Changing a nanobody against a Parcubacteria peptidase A2 domain-containing protein

The target is a peptidase A2 domain-containing protein from the Parcubacteria group.

Target sequence: MAWSKYKYTCQADGEGGFACDLPFIVVKLHLGSRTMRVTALIDSGCTTTHIRTDIASALGLDLSAAKEKNSSGITGSAIGKHLKMQIEIEGHGGPFESPAVFIPSLPVPMLLGQNNFFDKFNVKFEKQKASFFIERIAD

Starting nanobody, numbered sequentially rather than by an antibody scheme: QVQLVESGGGLVQAGGSLRLSCAASGFTSRHIIIYWYRQAPGKEREWVAAIDLSDGETEYADSVKGRFTISRDNAKNTVYLQMNSLKPEDTAVYYCYVGLIREYWGQGTQVTVSA

Structure prediction before any mutation:
Amino acid sequence: MAWSKYKYTCQADGEGGFACDLPFIVVKLHLGSRTMRVTALIDSGCTTTHIRTDIASALGLDLSAAKEKNSSGITGSAIGKHLKMQIEIEGHGGPFESPAVFIPSLPVPMLLGQNNFFDKFNVKFEKQKASFFIERIAD
Amino acid sequence: QVQLVESGGGLVQAGGSLRLSCAASGFTSRHIIIYWYRQAPGKEREWVAAIDLSDGETEYADSVKGRFTISRDNAKNTVYLQMNSLKPEDTAVYYCYVGLIREYWGQGTQVTVSA
Repeated sequence: MAWSKYKYTCQADGEGGFACDLPFIVVKLHLGSRTMRVTALIDSGCTTTHIRTDIASALGLDLSAAKEKNSSGITGSAIGKHLKMQIEIEGHGGPFESPAVFIPSLPVPMLLGQNNFFDKFNVKFEKQKASFFIERIAD
Repeated sequence: QVQLVESGGGLVQAGGSLRLSCAASGFTSRHIIIYWYRQAPGKEREWVAAIDLSDGETEYADSVKGRFTISRDNAKNTVYLQMNSLKPEDTAVYYCYVGLIREYWGQGTQVTVSA
């Protein structure tokens, strides 16, 4: 009942078929009254949510005050700018606050990591059905 | 393979219009956002507009709001950027982009706006 169903994203595999291996969702980032939808990969191997720096520019977010820190994830390690973000998964109880690191060379727009996405949401992967599910954890 | 092919660039006078196309293929999901970026010589690439393929929701950079319109034709797997009231500062190579496991960029199409 509280679970929302999502399909894996598929890409051409170079052999005339498709590989359906990408658990992407669309999230909404908030900065005051401004919002922007961003494609995010669910990444349980990532500690802090990663956001590509051009997304900050698009939202009008000033990164000059952010602390620099090493970050690592599926794309390797890089030095990034750390800020807290308001993130919303539509249909799941409005925005939540999450630490985020902004990385210039991220190959996807955003990765959803352990802090605070997996702290606030249950995720169920049914890979054989090319589906996954998200449920917000009650407070 | 994911492929993005831009077309429709050219030379236009200030105040004129152009329509860019991005033919997109190699993925099967409605939960994908297609972006337009641009890059002028000697500058960092700059986000211009985005469209969510699932519901057609759009977002625009402040510098183009009210002048540019992004749209889609799902039957043709094509995203369009209608550019009106063009200014010399809109001169750039325009790229479409999708971020999956890796970045996918088109080859780019040149837009030149003469004063």

All structures and binding changes here are computed predictions, not laboratory measurements.

The starting nanobody is our initial template, and the first mutant is S29A/I32E/G99I. In CDR1, S29 hydrogen-bonds to target T9 and I32 rests against it, while G99 in CDR3 grazes target F24, T39 and P107–P109. Against the target, these changes make for a far worse predicted binder. No reliable pose emerges, so we cannot tell whether lost T9 contacts or added bulk is responsible.

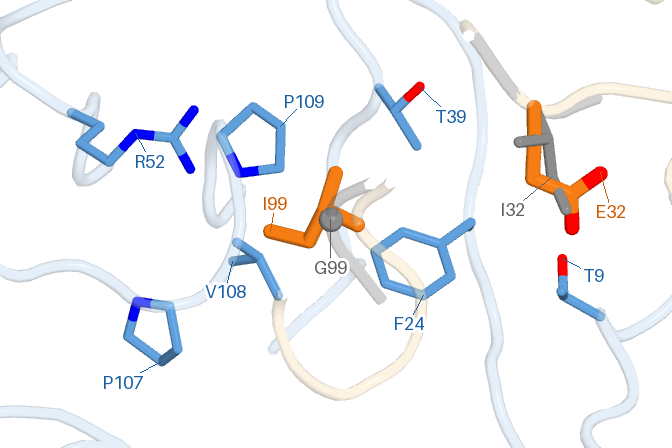
G99I and I32E overlaid on the template's pose near target T9, F24 and P107–P109, with old side chains gray, new ones orange and target residues blue. Throughout, dashed lines are the polar contacts of just the one model drawn; only those that persist from model to model count as bonds in the text.

E59Y replaces a CDR2 glutamate that only brushes target T35 and M36. In this mutant, the modelled interaction is greatly weakened. The nanobody's placement becomes uncertain, and such light original contacts do not explain the loss.

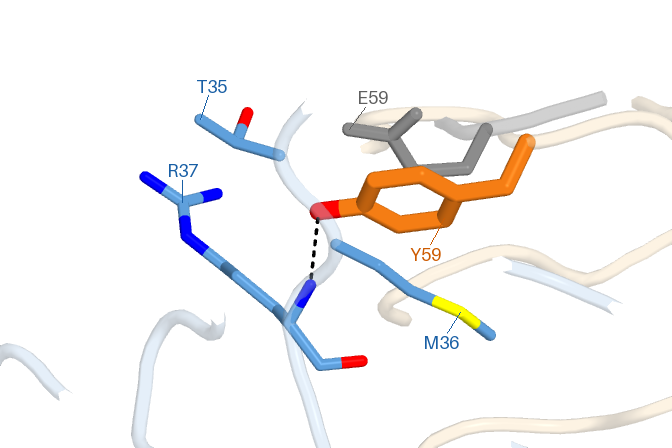
E59Y beside target T35, M36 and R37.

D52Y/Y104L changes a CDR2 aspartate salt-bridged to target R37 and a CDR3 tyrosine hydrogen-bonded to target Q11. Its predicted binding falls short of the template's. There is no trustworthy pose to inspect, but giving up either polar contact could be costly.

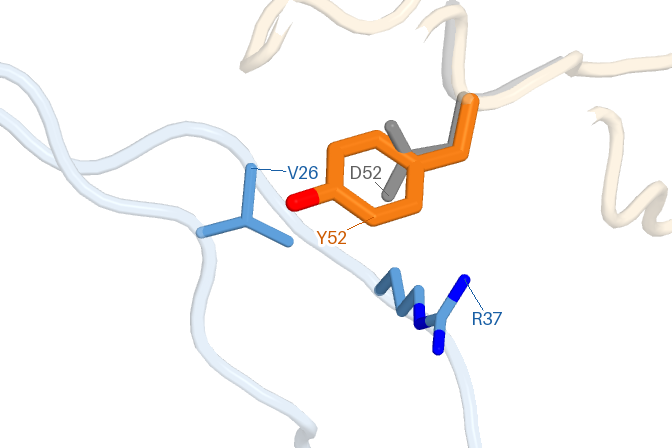
D52Y near target V26 and R37.

I32T/Y35N alters two CDR1 residues, which lie against target T9 and P109 respectively. Computed affinity drops sharply relative to the template. The complex is poorly defined, perhaps because these smaller, more polar side chains offer too little packing surface.

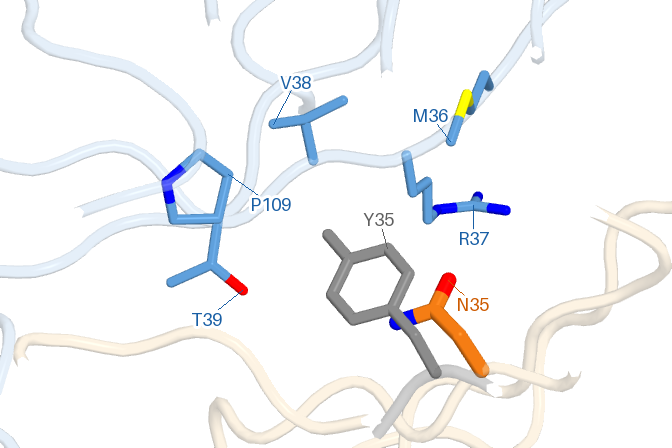
Y35N with target M36–T39 and P109.

D52T puts a small, neutral hydroxyl side chain in place of the aspartate paired with target R37. The change is predicted to favor complex formation, and this mutant becomes the template. T52 hydrogen-bonds to R37, binder E57 gains a salt bridge to it, and binder E59 now contacts it and bonds to its backbone. Removing one of several clustered acids may let the others engage the arginine better.

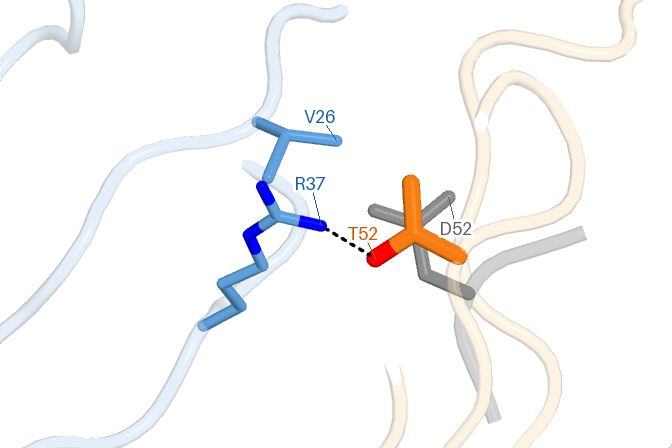
D52T near target V26 and R37.

H31F/Y97I changes a CDR1 histidine that skims target V26 and a CDR3 tyrosine that lies along target R52 and hydrogen-bonds to it. Our calculations indicate a roughly neutral effect, so the template stays. F31 packs against target Y6 and V26, while I97 finds no lasting partner; a gain and a loss may be cancelling.

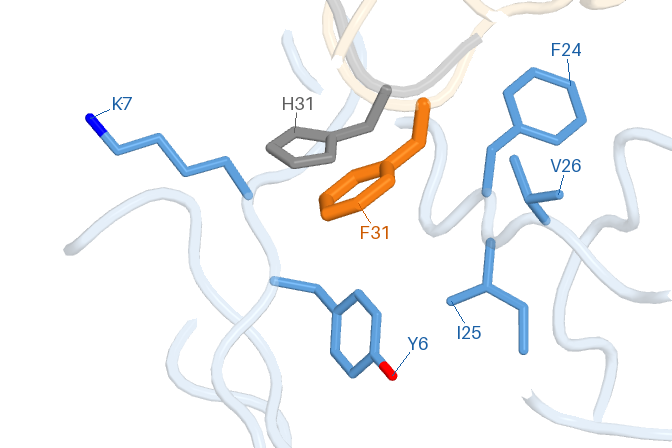
H31F among target Y6, K7 and F24–V26.

I101K replaces a CDR3 isoleucine resting on target L22. It makes for an essentially unchanged binder in the prediction and is not kept. K101 retains L22, forms a salt bridge with target D21 and contacts target Q11, including a backbone hydrogen bond. Lost packing of binder S29 on target T9 and binder L100 on target F24 may offset these gains.

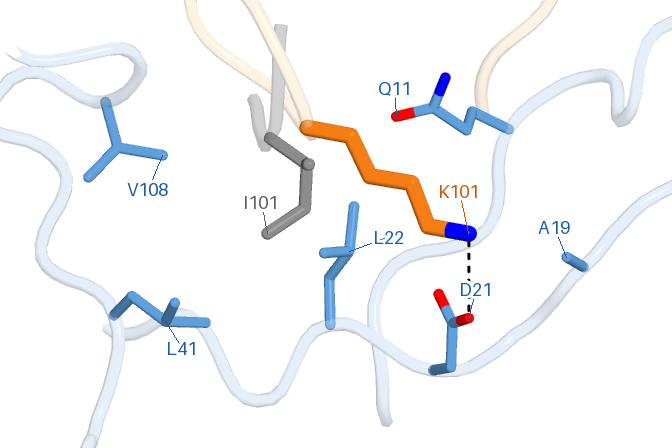
I101K with target Q11, D21 and L22.

R30Y/I101K combines that same change beside target L22 with replacement of a CDR1 arginine that has no stable contact. In this mutant the predicted interaction is strengthened, and both changes enter the template. K101 behaves as before, while Y30 leans on target K7 and makes a backbone hydrogen bond to target T9. Binder T28 adds a bond to the backbone of target C10, and binder H31 settles against target F24 and I25. Since I101K alone is neutral, R30Y probably supplies the gain, at least alongside the lysine, by seating CDR1 better.

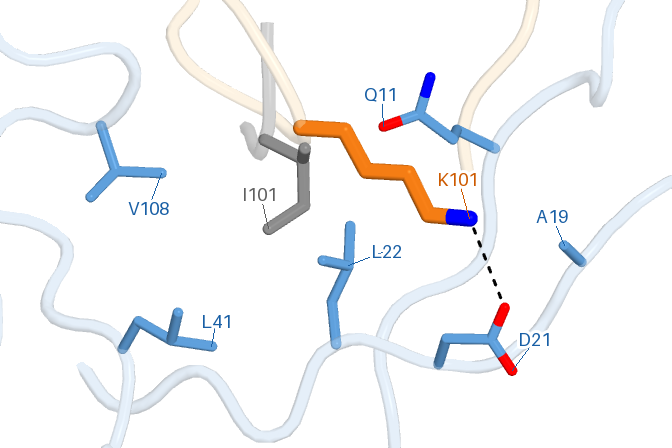
I101K in the double mutant, with target Q11, D21 and L22.

F27Y/L100F enlarges F27 in CDR1, which touches target Q11, and L100 in CDR3, which touches target Q11 and L22. Its modelled binding underperforms the template by a wide margin. F100 additionally reaches target T9 and F24, but Y27 disengages, and binder T28 and Y30 lose their newly gained hydrogen bonds. Either change might be displacing CDR1.

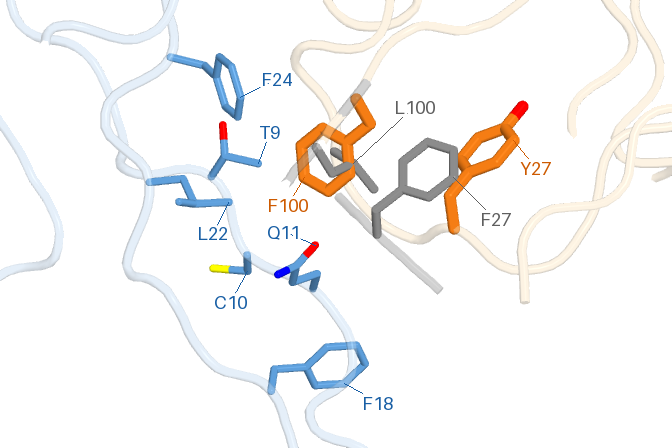
L100F and F27Y around target T9–Q11, L22 and F24.

T28Y/D55T/L100S involves all three loops: T28 bonds to the backbone of target C10, D55 pairs with target R37, and L100 sits against target Q11 and L22. Predicted affinity falls far below the template's. No dependable pose remains, and any of the three changes could have disrupted a useful contact.

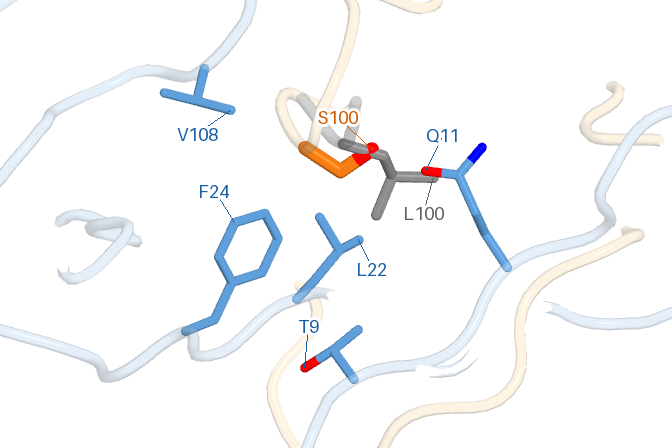
L100S overlaid on the template's pose near target Q11, L22 and F24.

L100P/R102Y changes that same leucine and a CDR3 arginine in glancing contact with target P107. The pair is expected to disfavor complex formation strongly. The nanobody cannot be placed with confidence; proline may distort CDR3, though its effect is not isolated.

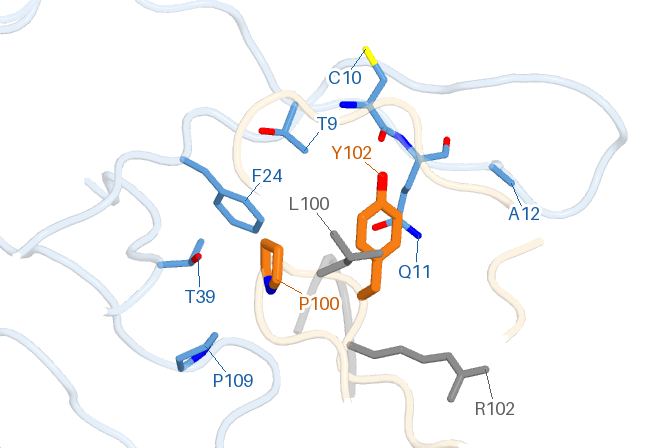
L100P and R102Y overlaid on the template's pose near target T9–A12, F24 and P109.

T28V/R102Y repeats the change near target P107 and swaps the hydroxyl of T28, beside target C10, for a methyl. Our calculations indicate that this disfavors the complex. V28 keeps only the backbone-to-backbone bond with C10, binder Y30 and H31 lose contacts, and Y102 hardly reaches P107. The missing hydroxyl is a plausible cause, although Y102 may contribute.

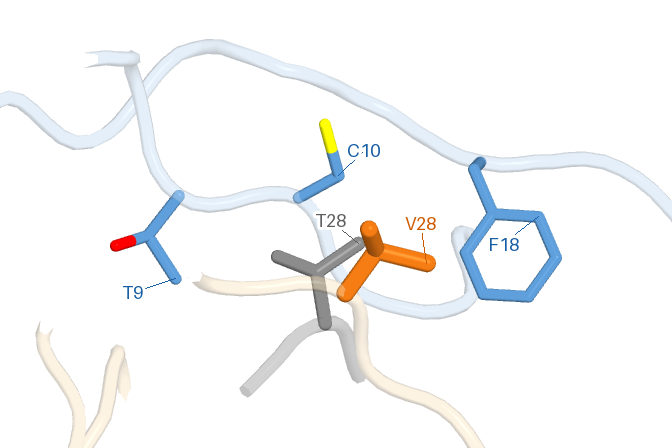
T28V beside target T9, C10 and F18.

Y35K replaces a CDR1 tyrosine that now lightly touches target M36–T39, I55 and P109. It makes for a much worse predicted binder. The pose is unresolved, but a charge probably suits this partly hydrophobic setting poorly, and the ring may also support the nanobody's own loops.

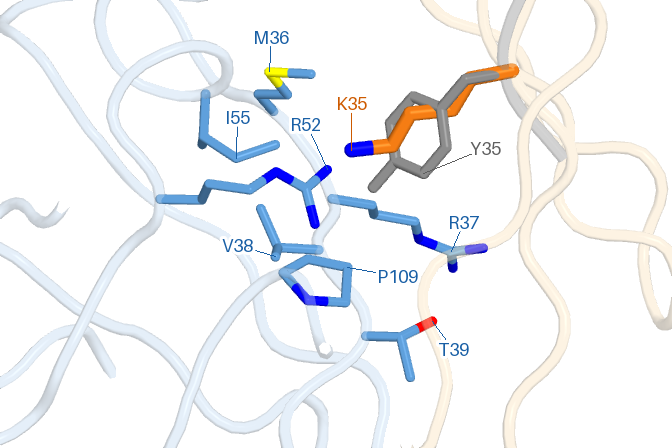
Y35K overlaid on the template's pose near target M36–T39, I55 and P109.

T28S trims a methyl from the threonine bonded to target C10. In this mutant the modelled interaction is preserved, and the template keeps threonine. S28 makes the same bonds and packing, suggesting that the hydroxyl matters more than the methyl.

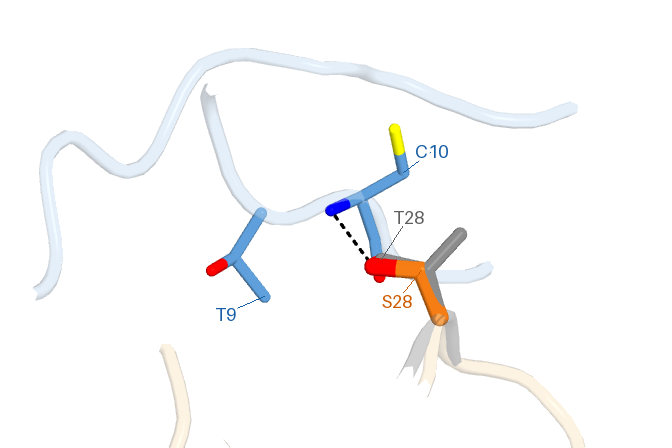
T28S beside target T9 and C10.

G99Y puts a ring on the CDR3 glycine that grazes target F24, P107 and P109. Its predicted binding trails the template's. Y99 packs against all three and target V108, but binder E103 loses its backbone bond to P107 and binder Y97 its packing against target R52. The ring seems to win contacts at its neighbors' expense.

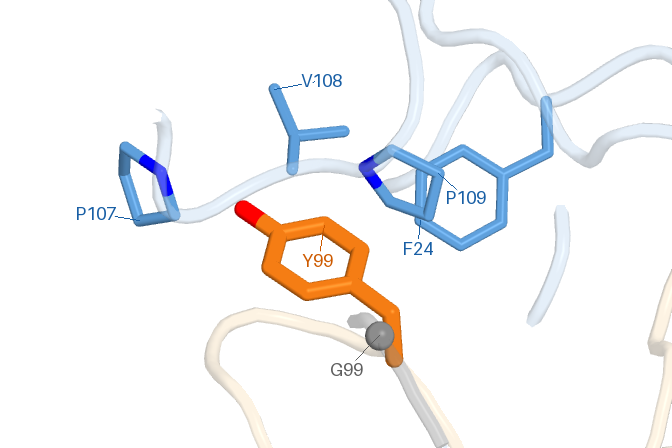
G99Y with target F24 and P107–P109.

Y30S/G99Y/R102Y combines both tyrosine changes near target P107 with removal of the CDR1 ring lying on target K7. Computed affinity decreases steeply from the template's. Y99 packs as before, S30 and Y102 have no steady partners, and binder T28 and H31 lose contacts. Loosening CDR1 may explain why this fares worse than G99Y alone.

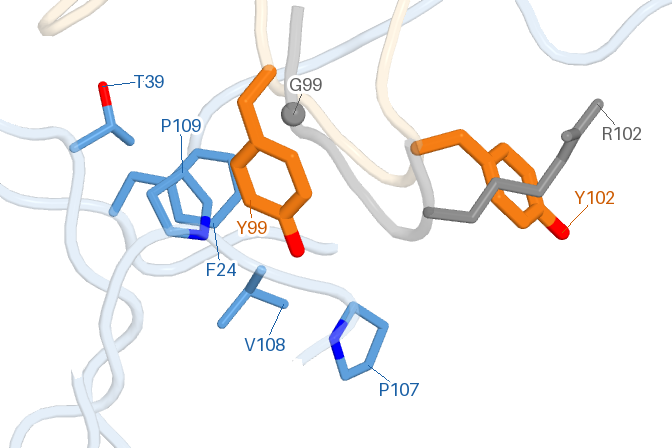
G99Y and R102Y with target F24, T39 and P107–P109.

S29N/G99D/E103Q changes a CDR1 serine that now lacks stable contacts, the same CDR3 glycine, and the glutamate whose backbone bonds to target P107. Together they are predicted to favor complex formation, and all three enter the template. D99 forms a salt bridge with target R52 and touches target P109, Q103 lies against R52, and N29 stays unengaged. Binder H31 gains a bond to the backbone of target F24, while binder Y37 loses one to target D54. Better charge pairing around R52 is a likely reason, though no change is tested alone.

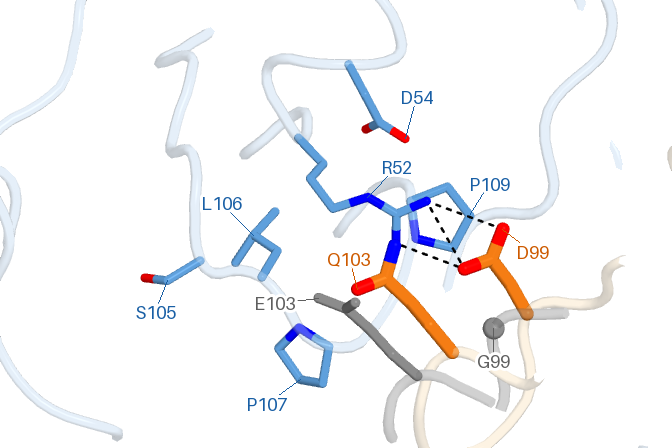
G99D and E103Q near target R52, D54, P107 and P109.

I33V/E59M/D99E alters I33 in CDR1, packed against target V26, R37 and V38; E59, which touches target M36 and bonds to the R37 backbone; and D99, paired with target R52. Our calculations indicate that this strongly disfavors the complex. E99 keeps the salt bridge, but V33 no longer packs against R37, M59 loses the backbone bond, and binder H31 loses its bonds to target K7 and F24. A weaker grip on R37 and a shifted CDR1 may both contribute.

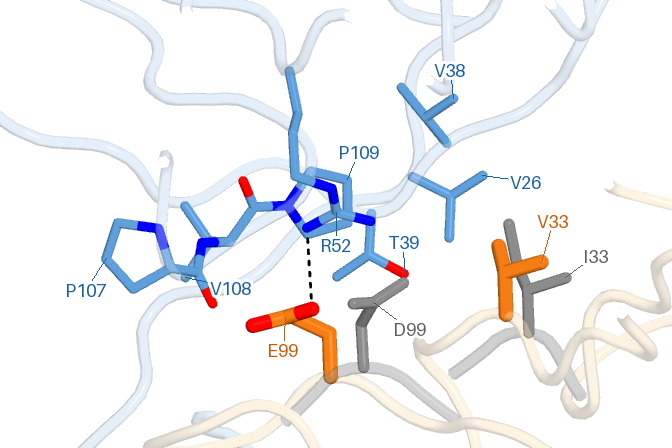
I33V and D99E with target V26, V38, T39, R52 and P109.

The best design overall carries S29N/R30Y/D52T/G99D/I101K/E103Q. It is predicted to bind far better than the starting nanobody, with a confidently modelled interface.

Final sequence: QVQLVESGGGLVQAGGSLRLSCAASGFTNYHIIIYWYRQAPGKEREWVAAITLSDGETEYADSVKGRFTISRDNAKNTVYLQMNSLKPEDTAVYYCYVDLKRQYWGQGTQVTVSA

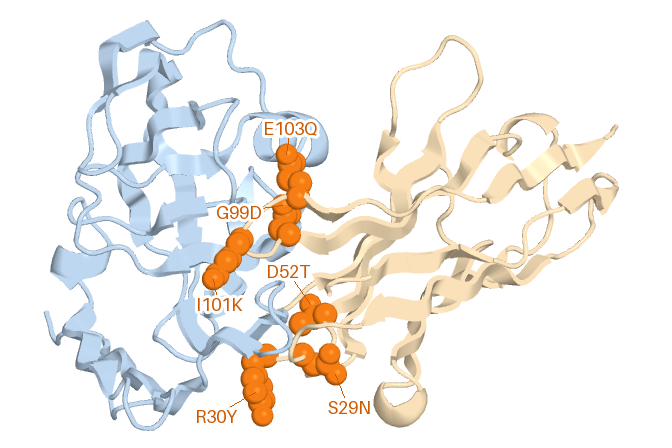
The final complex, with the target pale blue, the nanobody pale orange and the changed side chains as orange spheres.

The predictions favor a binder whose CDR1 lies along target K7–A12, held largely by hydrogen bonds involving the backbone. That appears to call for a small hydroxyl side chain, threonine or serine, at binder position 28 and tyrosine at 30, with I32, I33 and Y35 retained. Around target R37, they favor a neutral hydrogen-bonding threonine at binder position 52, alongside the acids at 55, 57 and 59. In CDR3, the preferred combination sets Y97, D99 and Q103 against target R52, and L100, K101 and Y104 against target Q11. The lysine also pairs with target D21, although alone it brings no predicted gain.

The models argue against tyrosine at binder positions 59 or 99 and lysine at 35. Every mutant replacing I32 or L100 also fares much worse, though always with other changes present. Above all, they discourage added bulk that gains local packing while costing the hydrogen bonds of the surrounding loops.